# Shaping a nanobody around an arginine on a helix

An arginine projects from a helix in the middle of this binding site, with hydrophobic and acidic side chains nearby. It belongs to the target, the cytotoxic translational repressor of a toxin-antitoxin stability system from Halanaeroarchaeum sulfurireducens. The binder is a nanobody, numbered sequentially along its chain rather than by an antibody scheme.

Target sequence: MNFEKHIYHQLYLLVIDGTQSMADIEFTDKARAQLNELEDETSERILNKLKEVQDWPGHYLERLQGYPFYKIRVGDYRVIVDWEKEEKAIYVHNVGHRRNVYK

Starting nanobody: QVQLVQSGGGLVQAGGSLRLSCAASVRIDSFLSMGWYRQAPGKQRELVADIFFNGIKYYADSGKGRFTISRDNAKNTVYLQMNRLKPEDTAVYYCHAGGRRGVVPSAWGQGTQVTVSS

A model of the two together, with the target as the first chain:
Amino acid sequence: MNFEKHIYHQLYLLVIDGTQSMADIEFTDKARAQLNELEDETSERILNKLKEVQDWPGHYLERLQGYPFYKIRVGDYRVIVDWEKEEKAIYVHNVGHRRNVYK
Amino acid sequence: QVQLVQSGGGLVQAGGSLRLSCAASVRIDSFLSMGWYRQAPGKQRELVADIFFNGIKYYADSGKGRFTISRDNAKNTVYLQMNRLKPEDTAVYYCHAGGRRGVVPSAWGQGTQVTVSS
């Protein structure tokens, strides 16, 4: 395996890409309060999933049919977000069980 | 037994800055979150900002753009930098660490007064 060639390729990509690809995660006050109502383990799973989404939003975000929002699935829970691509920001609007989160 | 010791705070003129510190007696990456609440006279205690175990941050709308939360895991300390302070920011600020069931209990700091004069 040629680690030296791989390292140079990665450095080249960093030099020509002067922008960070990570999206910022921002909670509305409502969504932050909703997160606080979940069990610690569920909150931890949601937060870990949001970290993954942060690196690759287009992979994890599913357009919510009939609405200008996206959703993230975490087991039986859903996270409803607005994705502002130009600002590189993901605004978390709702967090909750899939049966309740669209209210 | 978890203890949170706050420092910083005080009296400042509007437009000024203050930095709050909160040192924990245990590793801060064991908590679900750490951050600050505040309570102004006659109002309920409200969450101002916090930082989660994985580095994701929350800022309340009242301080967004003016406040910056950060942490130093080596020092078990969380910091709140408050810029462009307004009289409406006058409150007692309480450090809070959100516990994890079976790992570490939640804890509150002693509170520190922040007073912003016109």

All structures here are computed, and whether a change strengthens, weakens or maintains binding is a prediction, not a measurement. Each design is made from, and compared with, the best one so far, called the parent sequence. Changes always refer to the binder.

## CDR1 and CDR2 against the helices

F52G underperforms the parent sequence in silico by a wide margin. In CDR2, the binder's Phe52 rests against the target's Arg32, Leu35 and Leu47, and with glycine in its place the nanobody cannot be positioned reliably. The ring probably anchors the interface by covering the leucines and the hydrocarbon stem of the arginine.

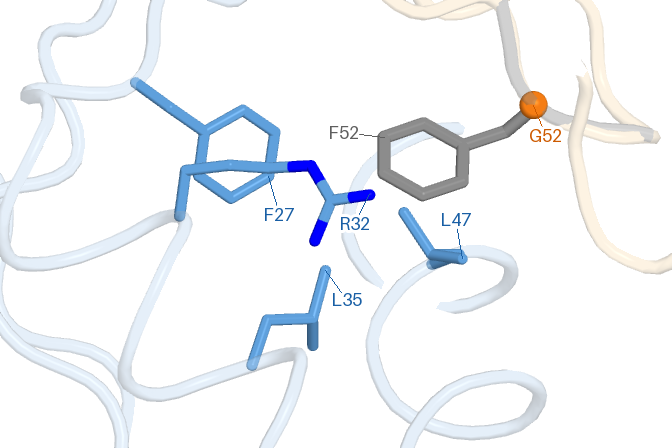
F52G laid onto the earlier design's pose, with the old side chain gray, the new residue orange, and the target's Phe27, Arg32, Leu35 and Leu47 blue. Dashes in these pictures mark polar contacts in a single prediction; the text follows the consensus of the predictions, so the two can differ.

L32H + S33E + Y58F outperforms in silico and becomes the parent sequence. In CDR1, His32 keeps the leucine's contact with the target's Glu44 and adds a hydrogen bond to Ser43, while Glu33, like the serine before it, only grazes the target's Arg32. In CDR2, Phe58 gives up the tyrosine's hydrogen bond to the target's Asp29 but still lies against Phe27, Asp29 and Arg32. This comparison alone cannot apportion the credit.

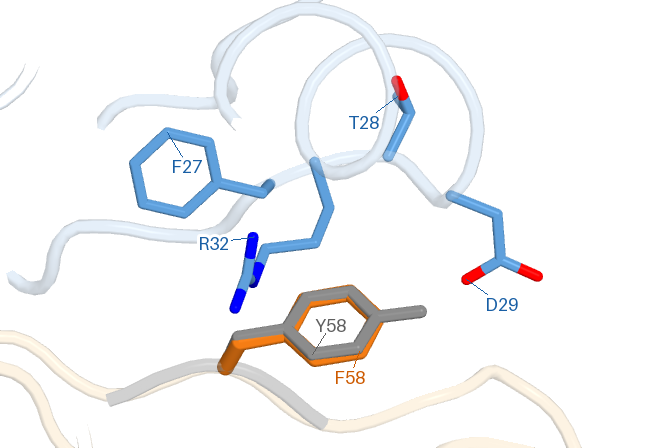
Y58F beside the target's Phe27, Thr28, Asp29 and Arg32.

E33F + F52L + R101G underperforms heavily in silico. Leu52 retains the target's Leu47 but no longer reaches Arg32 or Leu35, and the binder's Ile56 loses the target's Leu50. Phe33 merely brushes the target's Arg32 and Asn36, and Gly101 in CDR3 preserves the backbone hydrogen bond to the target's Asp40. Reduced packing at position 52 is a plausible cause, though it is not isolated here.

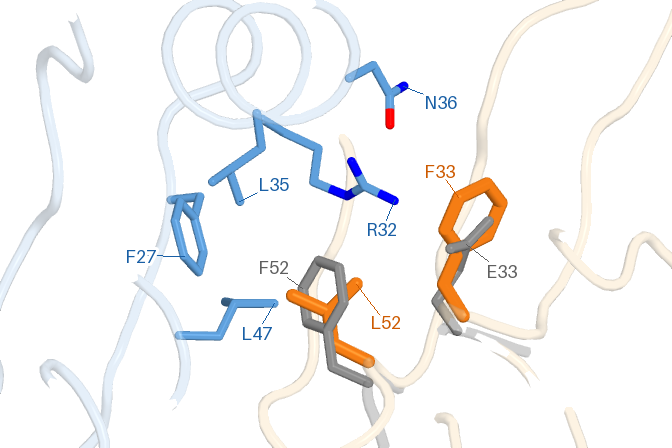
F52L and E33F with the target's Phe27, Arg32, Leu35, Asn36 and Leu47.

H32L, which restores the starting residue, underperforms in silico. Leucine still touches the target's Glu44 but cannot hydrogen-bond to Ser43. This single change supports a contribution from the binder's His32, presumably because its polar ring suits this polar stretch of helix.

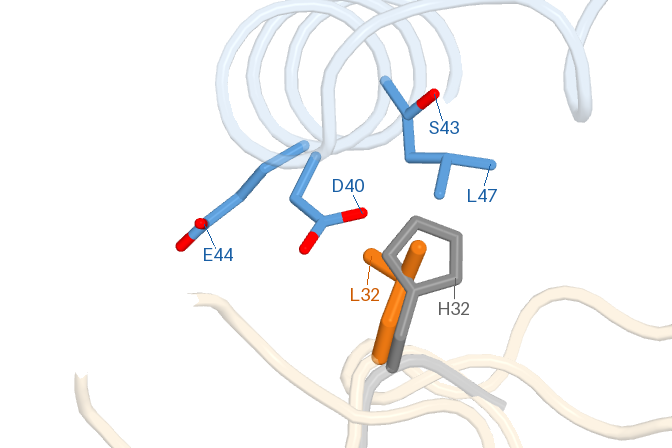
H32L facing the target's Asp40, Ser43, Glu44 and Leu47.

With F52Y + N54Y + R101S, the design greatly underperforms in silico. Tyr52 packs against the target's Phe27, Leu35 and Leu47 and hydrogen-bonds to Arg32 and Asn36. Its CDR2 neighbour Asn54 had hydrogen-bonded to the target's Leu47 backbone and, through its own backbone, to Lys51. Tyr54 instead leans on those residues and bonds to Asn48. Ser101 keeps the backbone bond to the target's Asp40.

Elsewhere, the binder's Lys57 gains backbone bonds to the target's Ile25 and Phe27, while the binder's His32, Phe53 and Ile56 each lose some packing. The loops seem to settle differently, and the new hydrogen bonds do not make up the loss.

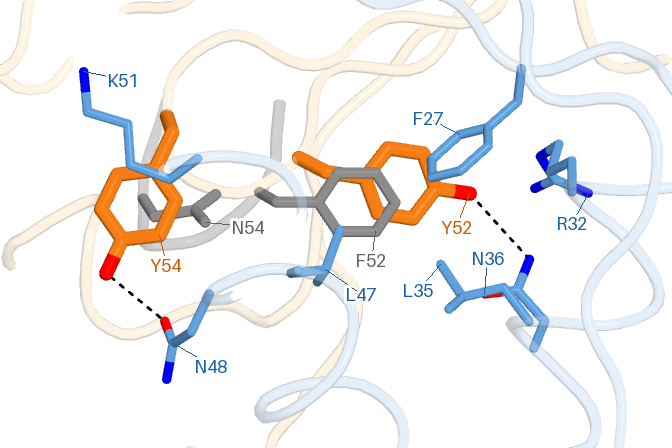
F52Y and N54Y among the target's Phe27, Arg32, Leu35, Asn36, Leu47, Asn48 and Lys51.

## Around the target's Arg32 and Asp40

D50G underperforms the parent sequence in silico. It removes the salt bridge between Asp50, in CDR2, and the target's Arg32. The binder's Glu33 takes up a bridge to that arginine, but His32 and Phe58 lose packing against the target's Glu44 and Asp29, respectively. A negative charge seems better placed at position 50 than at 33.

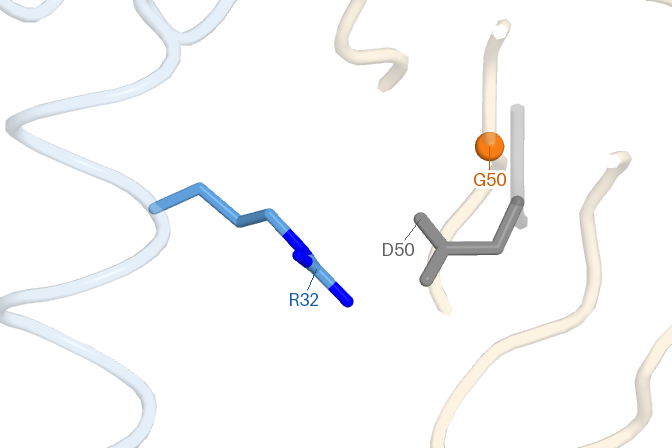
D50G next to the target's Arg32.

D50G + N54Q + R101Y falls far behind, underperforming in silico. Besides the missing salt bridge, the longer Gln54 trades asparagine's bonds to the target's Leu47 and Lys51 for one to Asn48, and Tyr101 makes no lasting contact. The binder's Phe52 also shifts from the target's Arg32 toward Phe27. The loss exceeds that of D50G alone, which implicates one or both of the other changes.

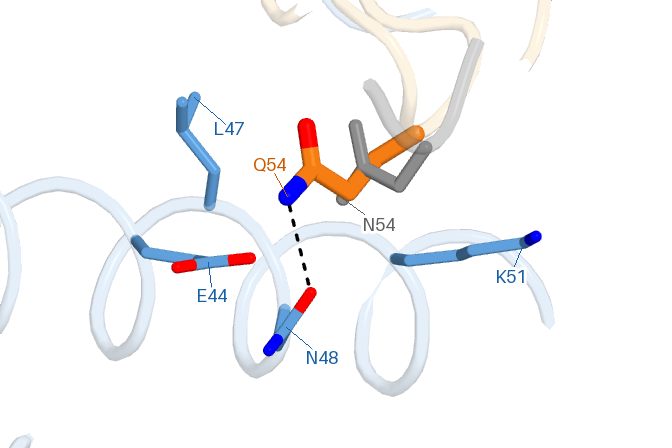
N54Q with the target's Glu44, Leu47, Asn48 and Lys51.

E33A + G99A + R101K performs on a par with the parent sequence in silico and is not kept. Neither alanine makes a steady contact where its predecessor had only a faint one, and Lys101 just skims the target's Asp40, without the backbone bond. The binder's His32 moves its hydrogen bond from the target's Ser43 to Glu44, suggesting that either partner can serve.

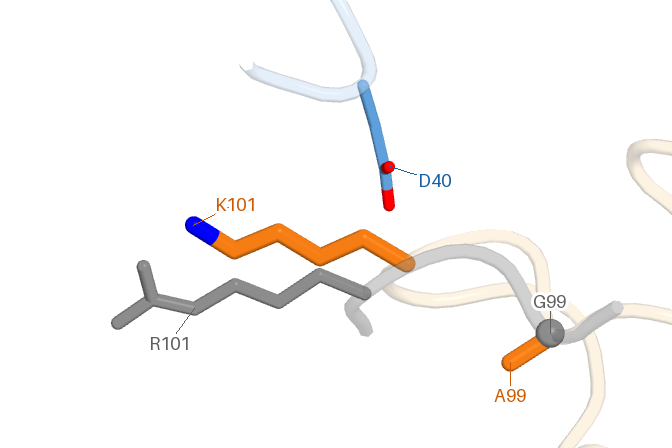
R101K and G99A near the target's Asp40.

For E33R + F53V + K57G, the result is severe underperformance in silico. Arg33 brings a positive charge close to the target's Arg32, which loses its contact with the binder's Phe52. In CDR2, Phe53 had covered the target's Glu44, Leu47 and Asn48, whereas the smaller valine reaches only Glu44. Gly57 stays as marginal as the lysine was. Repulsion and lost packing are both credible causes.

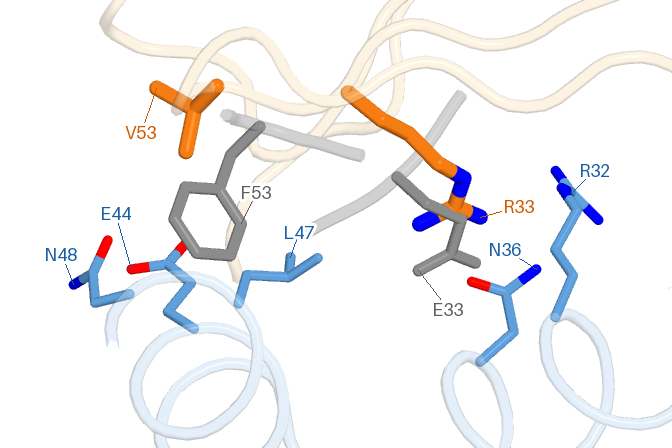
F53V and E33R with the target's Arg32, Asn36, Glu44, Leu47 and Asn48.

G99R matches the parent sequence in silico. The arginine turns a glancing CDR3 contact with the target's Asp40 into a salt bridge, yet predicted binding does not benefit, and Gly99 stays. Water may compete well for charges at this spot.

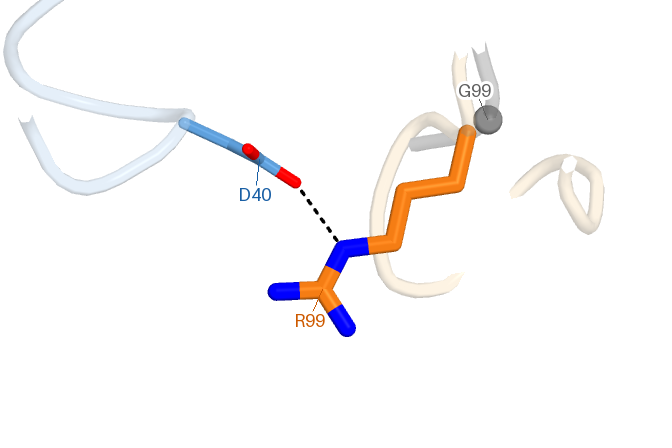
G99R beside the target's Asp40.

R101L is neutral in silico, so the parent sequence stands. Leucine has only a faint contact with the target's Asp40 where arginine made a backbone hydrogen bond. Neither that bond nor the positive charge appears necessary.

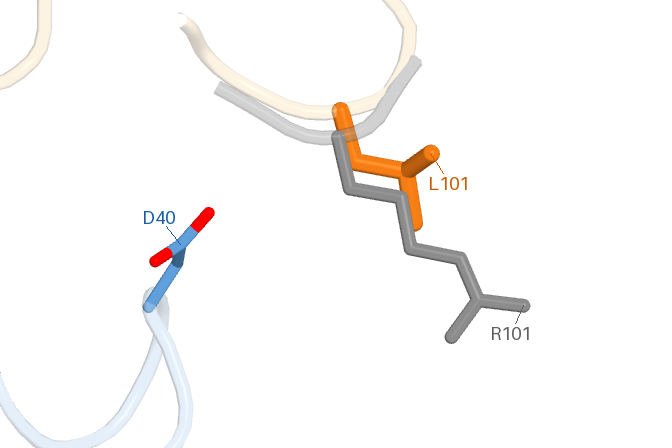
R101L near the target's Asp40.

## CDR2 beside the target's strand

I56L outperforms in silico and is adopted as the parent sequence. Ile56 touched the target's Ile25, Phe27, Leu47, Leu50 and Lys51, and leucine keeps only Ile25, Leu47 and Lys51. Meanwhile the binder's Phe52 exchanges the target's Leu35 for Phe27. The contacts alone do not explain the gain, although leucine, which branches farther from the backbone, may fit this hydrophobic patch more comfortably.

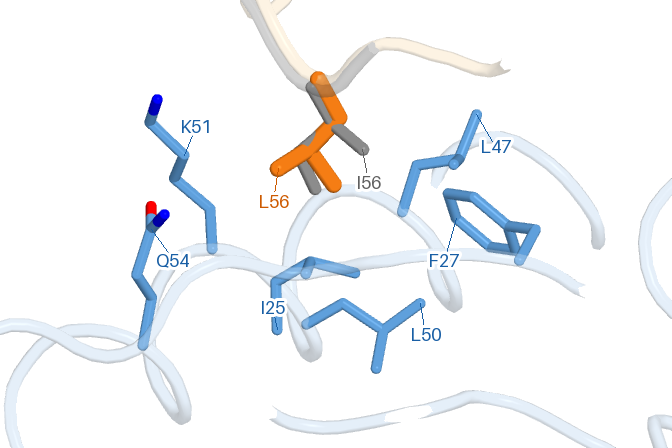
I56L against the target's Ile25, Phe27, Leu47, Leu50, Lys51 and Gln54.

Y59E leaves performance in silico about level and is not carried forward. Tyr59 was only loosely in touch with the target's Phe27 and Asp29, and glutamate has no steady partner. The binder's framework residue Asp61 gains some packing against the target's Asp29, to no evident effect.

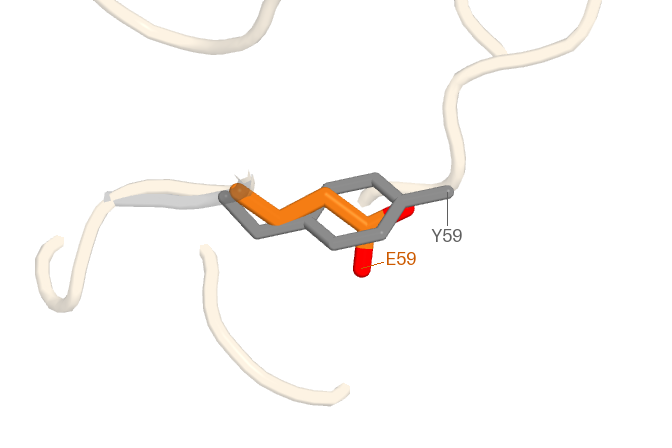
Y59E, with no target residue close enough to be drawn.

Performance in silico holds steady with K57R, and the lysine remains. Both side chains are long and positive, and both residues only graze the target's Ile25 and Phe27, so the interface has little to distinguish them by.

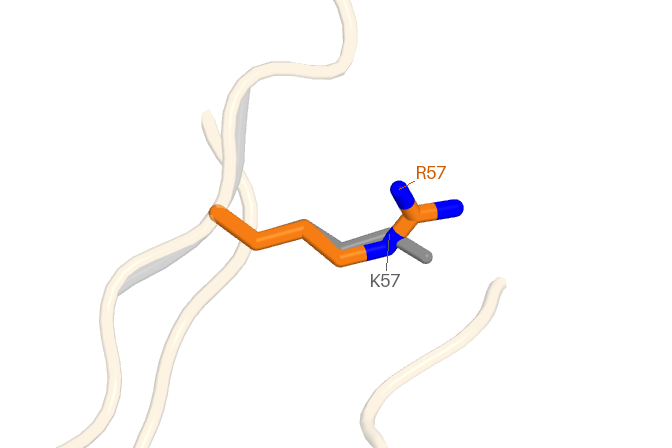
K57R, with no target residue near enough to appear.

## Charged pairs at the target's Arg32 and Glu44

D50N + L56I + R100Y underperforms in silico. Asn50 offers the target's Arg32 a neutral hydrogen bond in place of a salt bridge. Ile56 restores its earlier contacts, and the binder's Phe52 returns from the target's Phe27 to Leu35. In CDR3, Tyr100 gives up arginine's salt bridge to the target's Glu44 and rests on Asp40. Undoing I56L probably costs something, but the separate shares are unknown.

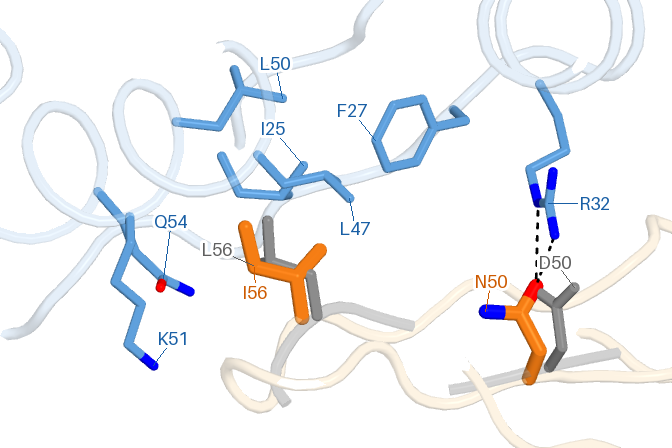
L56I and D50N with the target's Ile25, Phe27, Arg32, Leu47, Leu50, Lys51 and Gln54.

F52R sharply underperforms the parent sequence in silico. The new arginine still touches the target's Leu47 and hydrogen-bonds to Asn36, but it loses the ring's packing against Phe27 and Arg32 and puts like charges side by side. Together with F52G, this suggests that the position needs bulk that is also nonpolar.

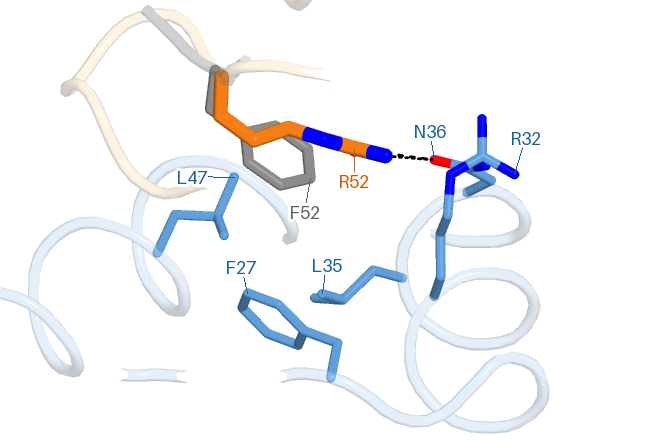
F52R among the target's Phe27, Arg32, Leu35, Asn36 and Leu47.

R100N performs comparably in silico, and Arg100 is retained. A hydrogen bond replaces the salt bridge to the target's Glu44, so a neutral polar partner appears sufficient there.

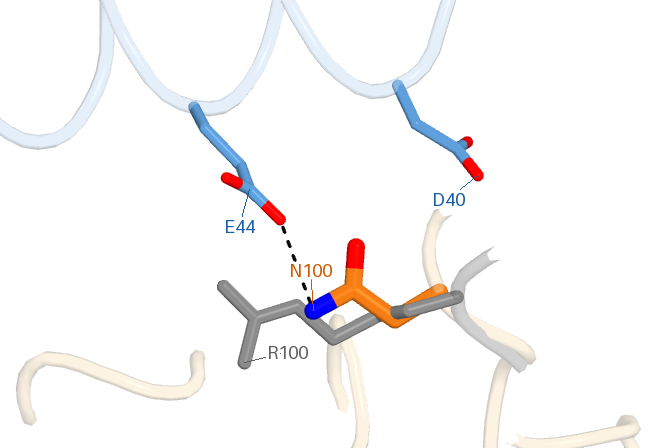
R100N beside the target's Asp40 and Glu44.

## The interface as a whole

The best design carries L32H + S33E + I56L + Y58F. It outperforms the starting nanobody in silico, and its interface is predicted with confidence.

Final nanobody: QVQLVQSGGGLVQAGGSLRLSCAASVRIDSFHEMGWYRQAPGKQRELVADIFFNGLKFYADSGKGRFTISRDNAKNTVYLQMNRLKPEDTAVYYCHAGGRRGVVPSAWGQGTQVTVSS

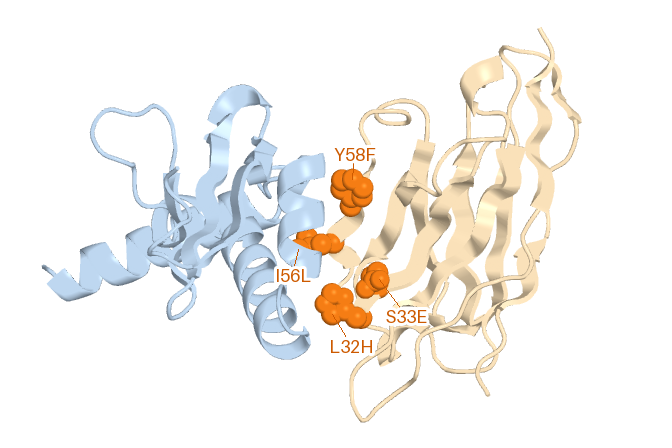
The whole final complex, with the target pale blue, the binder pale orange, and side chains that differ from the start as orange spheres.

The predictions favor an interface centred on CDR2. They call for phenylalanine at binder position 52, against the target's Phe27, Arg32 and Leu47, with aspartate at 50 to pair with that arginine. They prefer leucine to isoleucine at 56, and histidine to leucine at 32, where it can hydrogen-bond to the target's Ser43 or Glu44. The binder's Phe53, Asn54 and Phe58 supply further packing and backbone hydrogen bonds, but were changed only in combinations, so their individual worth is less certain.

Binder positions 57, 59 and 99 to 101 tolerate the single changes tried, and an extra salt bridge to the target's Asp40 brings no predicted gain. The predictions argue against shrinking the side chain at 52, removing the acid at 50, or placing a positive charge beside the target's Arg32.